# Reading the interface between a minibinder and a frog galectin

The starting design was a 93-residue minibinder that sat with its third strand paired along a strand of a galectin from Rana, and its second helix resting alongside. Every structure and binding outcome here was predicted in silico from a model's assessment of the interface, and none was measured.

Target sequence: MTGSTFSRPPIYEGVEVDLIIIFSDKEAGWQIKFNVNLGKDSRNLVIHFDVRFDYLEDRSKIVMNSMKDGVFAEEQRESFFPFQEGSDTKLCFTFEHTKITVRLPAGRPVSFPLRFPIVQLLYVSVDELQLKSIIIK

Starting binder: SKKKELKEQLKRIAPQLLLQIVKQQKKNKQRFGIIFKFKDEDGEVLEIHVVEVDEDEDDEELKEELLKIFKEYLNKGTLEVIIVFKNKKKKKK

Co-folded model of the target and the binder:
Amino acid sequence: MTGSTFSRPPIYEGVEVDLIIIFSDKEAGWQIKFNVNLGKDSRNLVIHFDVRFDYLEDRSKIVMNSMKDGVFAEEQRESFFPFQEGSDTKLCFTFEHTKITVRLPAGRPVSFPLRFPIVQLLYVSVDELQLKSIIIK
Amino acid sequence: SKKKELKEQLKRIAPQLLLQIVKQQKKNKQRFGIIFKFKDEDGEVLEIHVVEVDEDEDDEELKEELLKIFKEYLNKGTLEVIIVFKNKKKKKK
């Protein structure tokens, strides 16, 4: 514990949150996107993980951001896209000291920086999907 | 003694995280089950506890039940917590 401070947020360091996500049986062509949000509350997200099949100008794009007091920050975009419309998926979020590592259903994991300290991980939401289970370990 | 202090701190944090997630999902009126898998250091499941959570269950009673499970089993290996959501009524347009 050398170098640790009292301000260090121990509550989520080393925590894995595995989300097993089931797409609803939607008709072809109307699955636009889904997103996963983790943070303190709906206005304070350490990660907004947006999977865009066909949304705005994006086709098959992962877009990540953070939100503080209701305001999004700088986007991080990934071109690798291992998601299919209408297919079940699984996402694994691992909270590390300075970053969040996201294991995708295929390929290499992606990383997103922890941009601000959050001492409590109290909020999980998933939009445009049915959530099957959450695993915490 | 710092190592022991860190372990005690981690034991207290995990129950609070679970309780906050459960509280949020009850607020959304989502029916769910909580599966506690108690594992040894090799990852083998030693014991399983299942708690069913309905929207009208008393929050303080549920909290006490969850904390009792954590207290009883936390020192005997690792604990994996699985929250499984149950199907709702059909969607409405």
């Amino acid at each position: 514990m050398t170098g640790s401070t009292f301000s260090r947020p121990p509550i989520y360091e080393g925590v894995e949150v595995d989300l097993i996500i089931i797409f609803s049986d939607k008709e072809a062509g109307w699955q636009i996107k889904f997103n996963v949000n983790l943070g303190k509350d709906s206005r304070n997200l350490v990660i907004h993980f947006d999977v865009r099949f066909d949304y705005l100008e994006d086709r098959s794009k992962i877009v990540m951001n953070s939100m503080k007091d209701g305001v999004f920050a700088e986007e991080q975009r990934e071109s690798f896209f291992p998601f299919q419309e209408g297919s079940d998926t699984k996402l694994c979020f691992t909270f590390e000291h300075t970053k969040i590592t996201v294991r995708l259903p295929a390929g290499r994991p992606v990383s997103f920086p922890l941009r601000f300290p959050i001492v409590q991980l109290l909020y999980v939401s998933v939009d445009e999907l049915q959530l099957k289970s959450i695993i915490i370990k | 003694s710092k190592k022991k202090e860190l372990k005690e701190q981690l034991k207290r944090i995990a129950p609070q995280l679970l309780l906050q997630i459960v509280k949020q999902q009850k607020k959304n009126k989502q029916r769910f089950g909580i599966i506690f898998k108690f594992k040894d250091e090799d990852g083998e499941v030693l014991e399983i506890h299942v708690v069913e959570v309905d929207e009208d269950e008393d929050d303080e009673e549920l909290k006490e039940e969850l904390l009792k499970i954590f207290k009883e089993y936390l020192n005997k290996g690792t604990l994996e917590v699985i929250i499984v959501f149950k199907n709702k009524k059909k969607k409405k347009k």

Binder Val81, Ile83 and Phe85 made backbone hydrogen bonds to target Ile136, Ile134 and Lys132, respectively, while binder Glu80 and Ile82 lay against target Ile135. From the helix, Leu17 touched target Ile136 and Gln24 touched target Tyr123. Ile13, in the preceding loop, met target Ile11.

Each mutant was made from the template, meaning the best design up to that point, and compared with it. All substitutions were in the binder.

## The second helix and the paired strand

The first mutant changed glutamine 24 to isoleucine, replacing the helix side chain that rested on target Tyr123. The calculation disfavored it. The binder could no longer be placed reliably, which suggested that the polar amide was useful in this particular background.

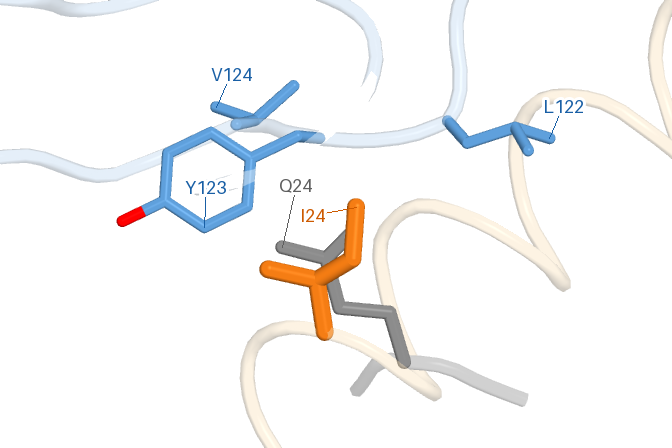
Glutamine 24 to isoleucine beside target Leu122, Tyr123 and Val124, with the old side chain gray, the new one orange and target residues blue. Only one of the repeated predictions is pictured each time, with dashes for its possible hydrogen bonds; the text goes by what most predictions agree on, which may be fewer bonds.

The next combined leucine 17 to tyrosine, isoleucine 83 to asparagine and phenylalanine 85 to lysine. Leu17 had touched target Ile136, Ile83 had paired with target Ile134, and Phe85 had covered target Leu131 through Ile134. The set was predicted to weaken binding, and no dependable pose emerged. Adding polar groups along a largely hydrophobic surface was a plausible cause.

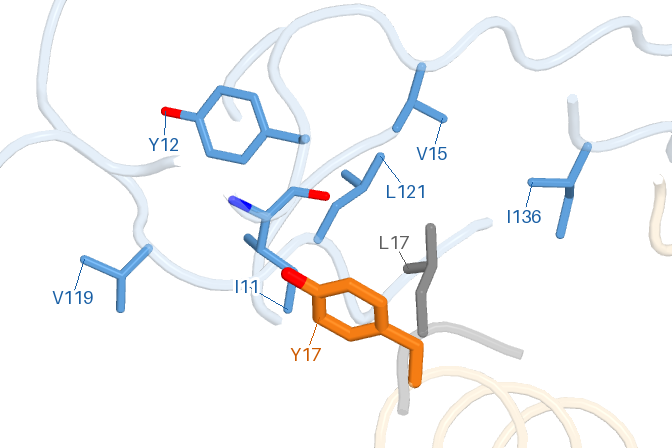
Leucine 17 to tyrosine, overlaid on the template's pose near target Val15, Leu121 and Ile136.

Isoleucine 21 to valine shortened a helix residue that only grazed target Ile136. This was disfavored, and the binder's position became uncertain. Such a marginal contact did not explain the result.

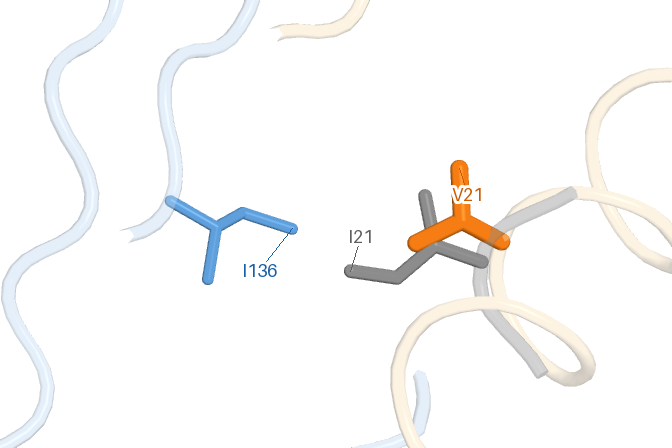
Isoleucine 21 to valine, overlaid on the template's pose beside target Ile136.

Another mutant carried leucine 17 to tryptophan, isoleucine 83 to threonine and phenylalanine 85 to methionine. The original residues had met target Ile136, Ile134 and the stretch from Leu131 to Ile134, respectively. Predicted binding weakened, with no trustworthy arrangement to inspect. Crowding under the helix or reduced hydrophobic surface on the strand could have contributed.

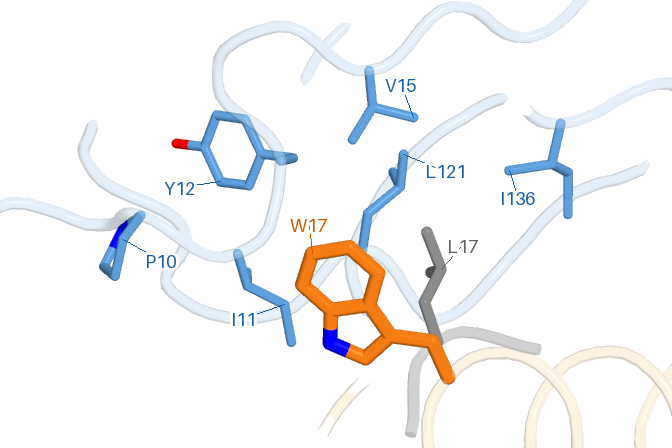
Leucine 17 to tryptophan, superimposed on the template's pose near target Ile11, Val15 and Ile136.

Phenylalanine 85 to leucine was then tried alone, removing the ring that lay across target Leu131 through Ile134. The calculation disfavored it and settled on no clear pose. Since leucine is also nonpolar, the ring's size or flat shape probably mattered.

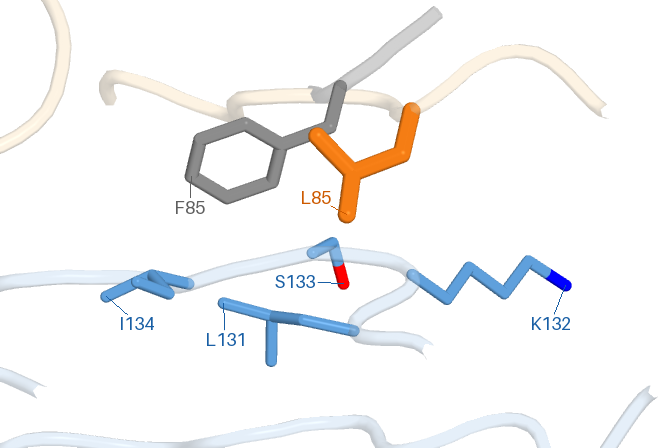
Phenylalanine 85 to leucine beside target Leu131, Lys132, Ser133 and Ile134.

Leucine 17 to methionine came with valine 81 to lysine. Both old residues had engaged target Ile136, the first by packing and the second through its backbone. The pair was predicted to weaken binding and left the complex poorly defined. Lysine can make the same backbone bond, but its charge and lower strand preference may have been unhelpful.

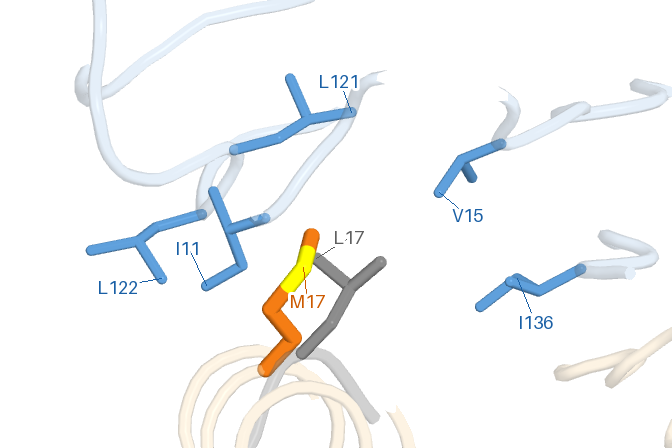
Leucine 17 to methionine, overlaid on the template's pose near target Leu121, Leu122 and Ile136.

Glutamate 80 to phenylalanine and valine 81 to leucine altered neighbors that had rested on target Ile135 and paired with target Ile136, respectively. This mutant was disfavored, and its contacts could not be read reliably. Possible costs included losing an acid near target Lys137 and losing valine's beta branching, which suits strands.

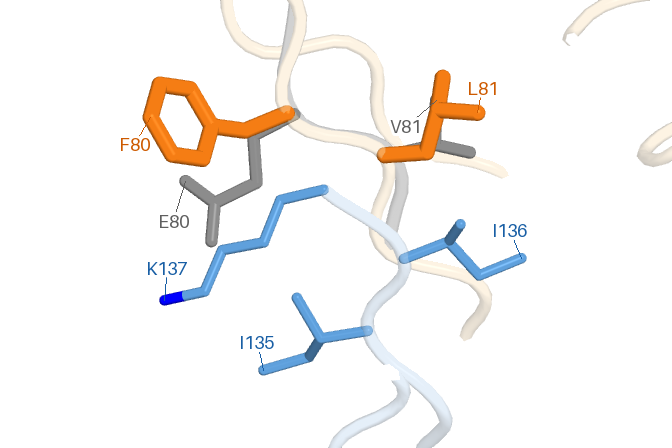
Glutamate 80 to phenylalanine and valine 81 to leucine, overlaid on the template's pose by target Ile135, Ile136 and Lys137.

Glutamine 24 to proline and glutamate 80 to serine replaced the side chains touching target Tyr123 and Ile135. Computed binding weakened, without a credible placement. Proline lacks the backbone amide hydrogen that helices use, so helix distortion was a reasonable suspect, although serine's effect was not separated.

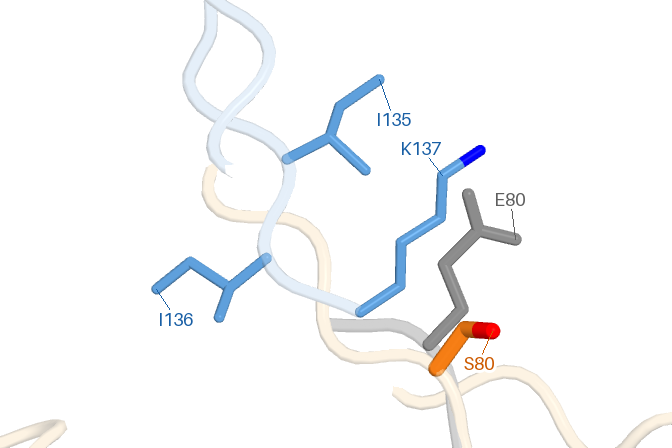
Glutamate 80 to serine, superimposed on the template's pose beside target Ile135, Ile136 and Lys137.

Leucine 17 to tryptophan and glutamine 20 to tryptophan put large rings on successive helix turns. Leu17 had contacted target Ile136, while Gln20 had just brushed target Leu122. The calculation disfavored the combination. No firm pose resulted, perhaps because the rings held the helix away from the surface.

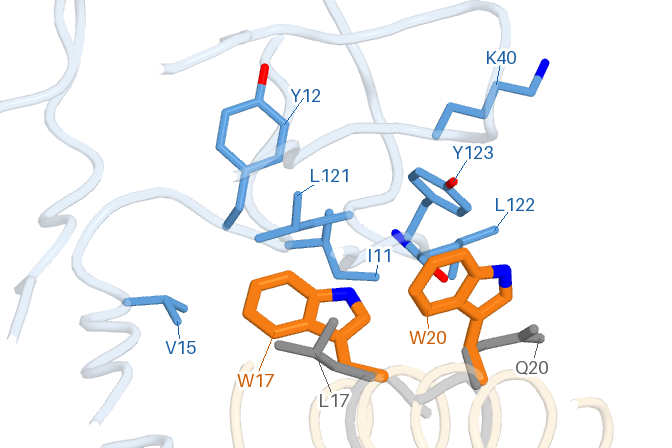
Leucine 17 and glutamine 20 to tryptophan, overlaid on the template's pose near target Val15, Leu121, Leu122 and Tyr123.

Glutamine 24 to isoleucine returned alongside isoleucine 83 to leucine, at the positions meeting target Tyr123 and Ile134. The mutant was predicted to weaken binding, and its placement was unresolved. Because Ile24 alone had already been disfavored in this template, little could be inferred about Leu83.

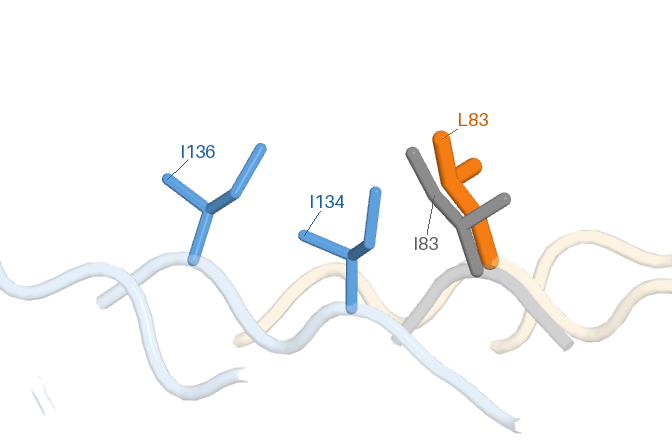
Isoleucine 83 to leucine, overlaid on the template's pose beside target Ile134 and Ile136.

Leucine 17 to methionine was next made by itself, at the helix contact with target Ile136. It was disfavored and gave no reliable complex, so the starting design remained the template. Leucine's compact, branched shape probably fitted better than a flexible chain, a reading also compatible with the mutants that put large rings here.

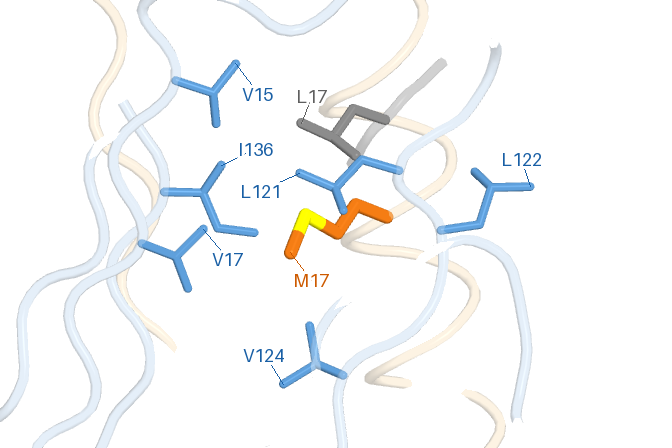
Leucine 17 to methionine among target Val15, Leu121, Val124 and Ile136.

## Around target Leu122 and Lys132

Glutamine 20 to asparagine was paired with valine 84 to threonine. Gln20 had made only glancing contact with target Leu122, as had Val84 with target Lys132 and Ser133. The calculation favored this mutant, and it became the template.

Asn20 formed a hydrogen bond to the backbone of target Leu122, Thr84 kept the same light contacts as valine, and binder Glu80 gained packing against target Lys137. The shorter amide may have reached the target backbone with less flexibility to give up, though neither substitution was tested alone.

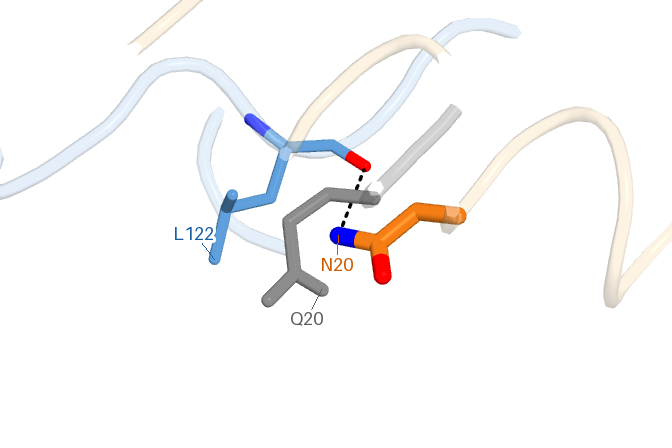
Glutamine 20 to asparagine beside target Leu122.

With Asn20 and Thr84 in place, alanine 14 to phenylalanine was combined with phenylalanine 85 to methionine. Ala14, in the loop, had skimmed target Ile136, and Phe85 had spanned target Leu131 through Ile134. Predicted binding weakened greatly, and no convincing pose remained. The loop may have lacked room for a ring, or the strand may have missed its own.

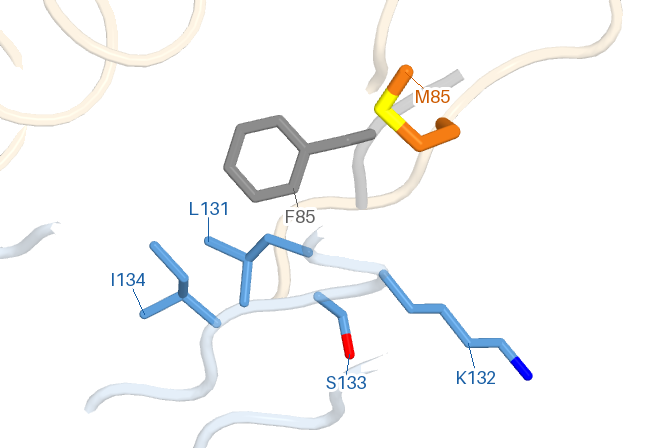
Phenylalanine 85 to methionine, overlaid on the template's pose along target Leu131 through Ile134.

Threonine 84 to valine, a reversion, came with phenylalanine 85 to proline. Thr84 had lightly touched target Lys132 and Ser133, while Phe85 had supplied both packing and a backbone bond to target Lys132. The mutant was strongly disfavored and could not be positioned with confidence. Proline was the likelier cause, since it removes the ring and fits poorly into regular strand pairing.

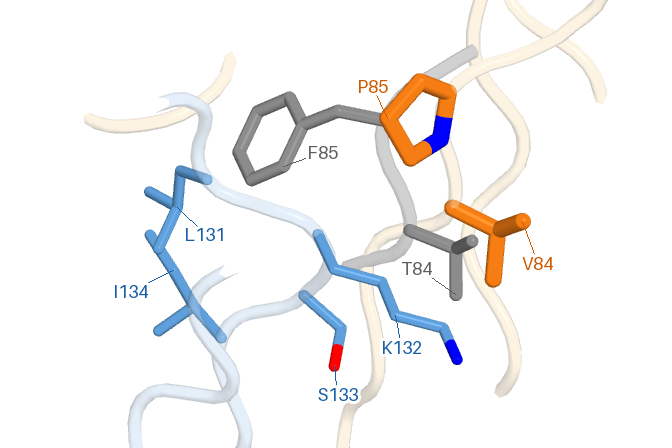
Threonine 84 to valine and phenylalanine 85 to proline, superimposed on the template's pose along target Leu131 through Ile134.

Phenylalanine 85 to glutamate, alone, changed the side chain covering target Leu131 through Ile134. It was predicted to weaken binding sharply, leaving no interpretable contacts. A carboxylate is costly to remove from water and probably made a poor neighbor for target Leu131 and Ile134, even with target Lys132 nearby.

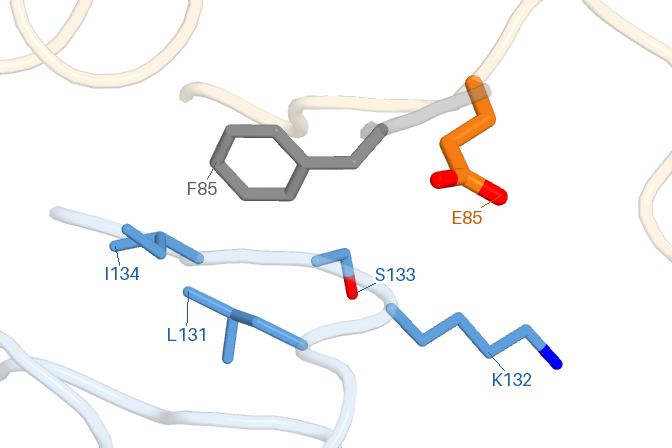
Phenylalanine 85 to glutamate, overlaid on the template's pose near target Leu131, Lys132 and Ile134.

## Target Val124, Leu131 and their surroundings

Glutamine 25 to phenylalanine changed a helix position that had no consistent contact with the target. The substitution was predicted to strengthen binding and was carried into the template.

Phe25 packed against target Leu131, which binder Phe85 also touched. As this was a single substitution, the gain could be assigned to it. The ring likely extended the hydrophobic interface, letting helix and strand cover the same patch.

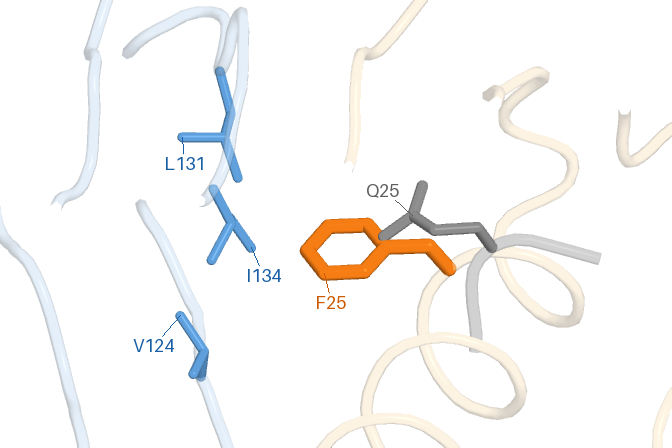
Glutamine 25 to phenylalanine near target Val124, Leu131 and Ile134.

The following mutant combined glutamine 9 to leucine, isoleucine 13 to serine and phenylalanine 85 to valine. Gln9, in the first helix, had no lasting target contact. Ile13 had rested on target Ile11 and Tyr12, and Phe85 on target Leu131 through Ile134. The calculation disfavored the set.

The binder shifted, bringing Leu9 onto target Val119 and leaving Ser13 only brushing target Gln120 through Leu122. Val85 kept the backbone bond to target Lys132 but packed against that residue alone. Elsewhere, binder Lys2, Ile21 and Phe25 gained contacts with target His97, Ile136 and Lys132, respectively. Binder Gln24 lost a hydrogen bond to the backbone of target Val124, and binder Ile83 lost its packing on target Ile134. The added contacts apparently did not make up for these losses and the smaller side chains at 13 and 85.

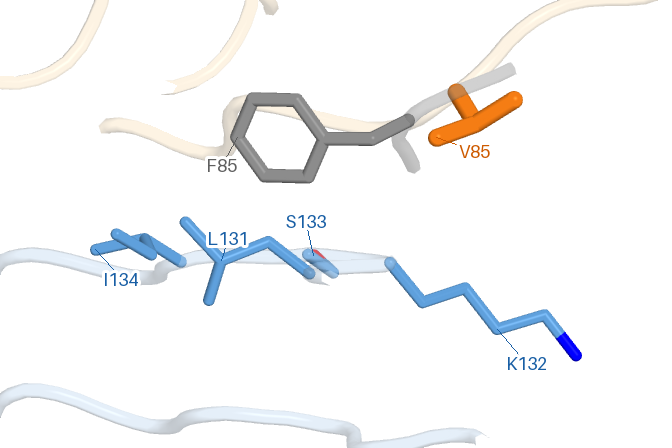
Phenylalanine 85 to valine beside target Leu131, Lys132, Ser133 and Ile134.

Glutamine 24 to isoleucine was then combined with phenylalanine 38 to methionine and isoleucine 83 to phenylalanine. In this template, Gln24 touched target Tyr123 and bonded to the backbone of target Val124. Phe38, in the first strand, made no regular target contact, and Ile83 both paired with and packed against target Ile134. The calculation strongly favored the mutant, making it the template.

The pose shifted. Ile24 lay against target Val124, Phe83 retained the backbone bond to target Ile134, and Met38 made no steady contact across the interface. Binder Asn20 left target Leu122 to pack on target Tyr123 and bond to the backbone of target Val124. Binder Ile13 gained contact with target Ile136, while binder Ile21 lost contact with target Val124.

One reading was that Asn20 took over the hydrogen bond from Gln24, freeing position 24 for hydrophobic packing. That would fit Ile24 being disfavored earlier, when position 20 was glutamine. However, Phe25 and Thr84 had also been absent then, and Met38 and Phe83 may have repacked the binder itself, so no single substitution could take the credit.

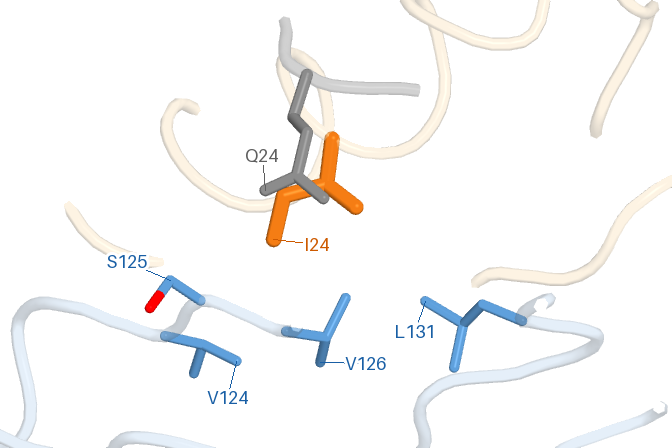
Glutamine 24 to isoleucine near target Val124, Ser125, Val126 and Leu131, with the old binder overlaid on the new pose.

## The interface as a whole

That mutant was the best design overall, with a confidently modelled interface and far stronger predicted binding than the start. It carried Asn20, Ile24, Phe25, Met38, Phe83 and Thr84.

Final binder: SKKKELKEQLKRIAPQLLLNIVKIFKKNKQRFGIIFKMKDEDGEVLEIHVVEVDEDEDDEELKEELLKIFKEYLNKGTLEVIFTFKNKKKKKK

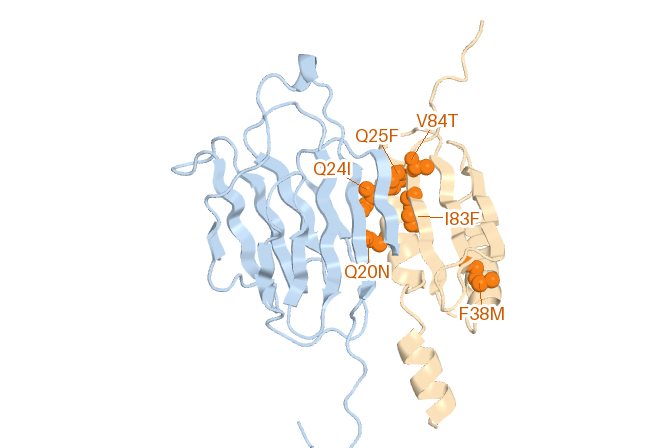
The whole final complex, with the target pale blue, the binder pale orange and side chains that differ from the start shown as orange spheres.

The predictions favored a binder strand paired through positions 81, 83 and 85 with the backbone of target Ile136, Ile134 and Lys132. Phenylalanine was preferred at 85, and every mutant replacing it was disfavored. In the best design, binder Glu80 and Ile82 covered target Ile135, Glu80 also reached target Lys137, and the small, polar Thr84 hydrogen bonded to target Ser133.

On the helix, the predictions favored hydrophobic side chains around a short amide. Leu17 sat against target Leu121 through Val124 and Ile136, Ile21 against target Ile134 and Ile136, and Phe25 across target Leu131 through Ile134, while Asn20 bonded to the target backbone. Ile24, Met38 and Phe83 were supported only as a group, in a template that already held Asn20, Phe25 and Thr84.

The clearest things to avoid, by these calculations, were a smaller or charged residue at binder position 85, methionine at 17 and a shortened side chain at 21. Large rings at 17, polar residues at 83 and proline in the helix or paired strand also appeared only in disfavored mutants, though always alongside other substitutions.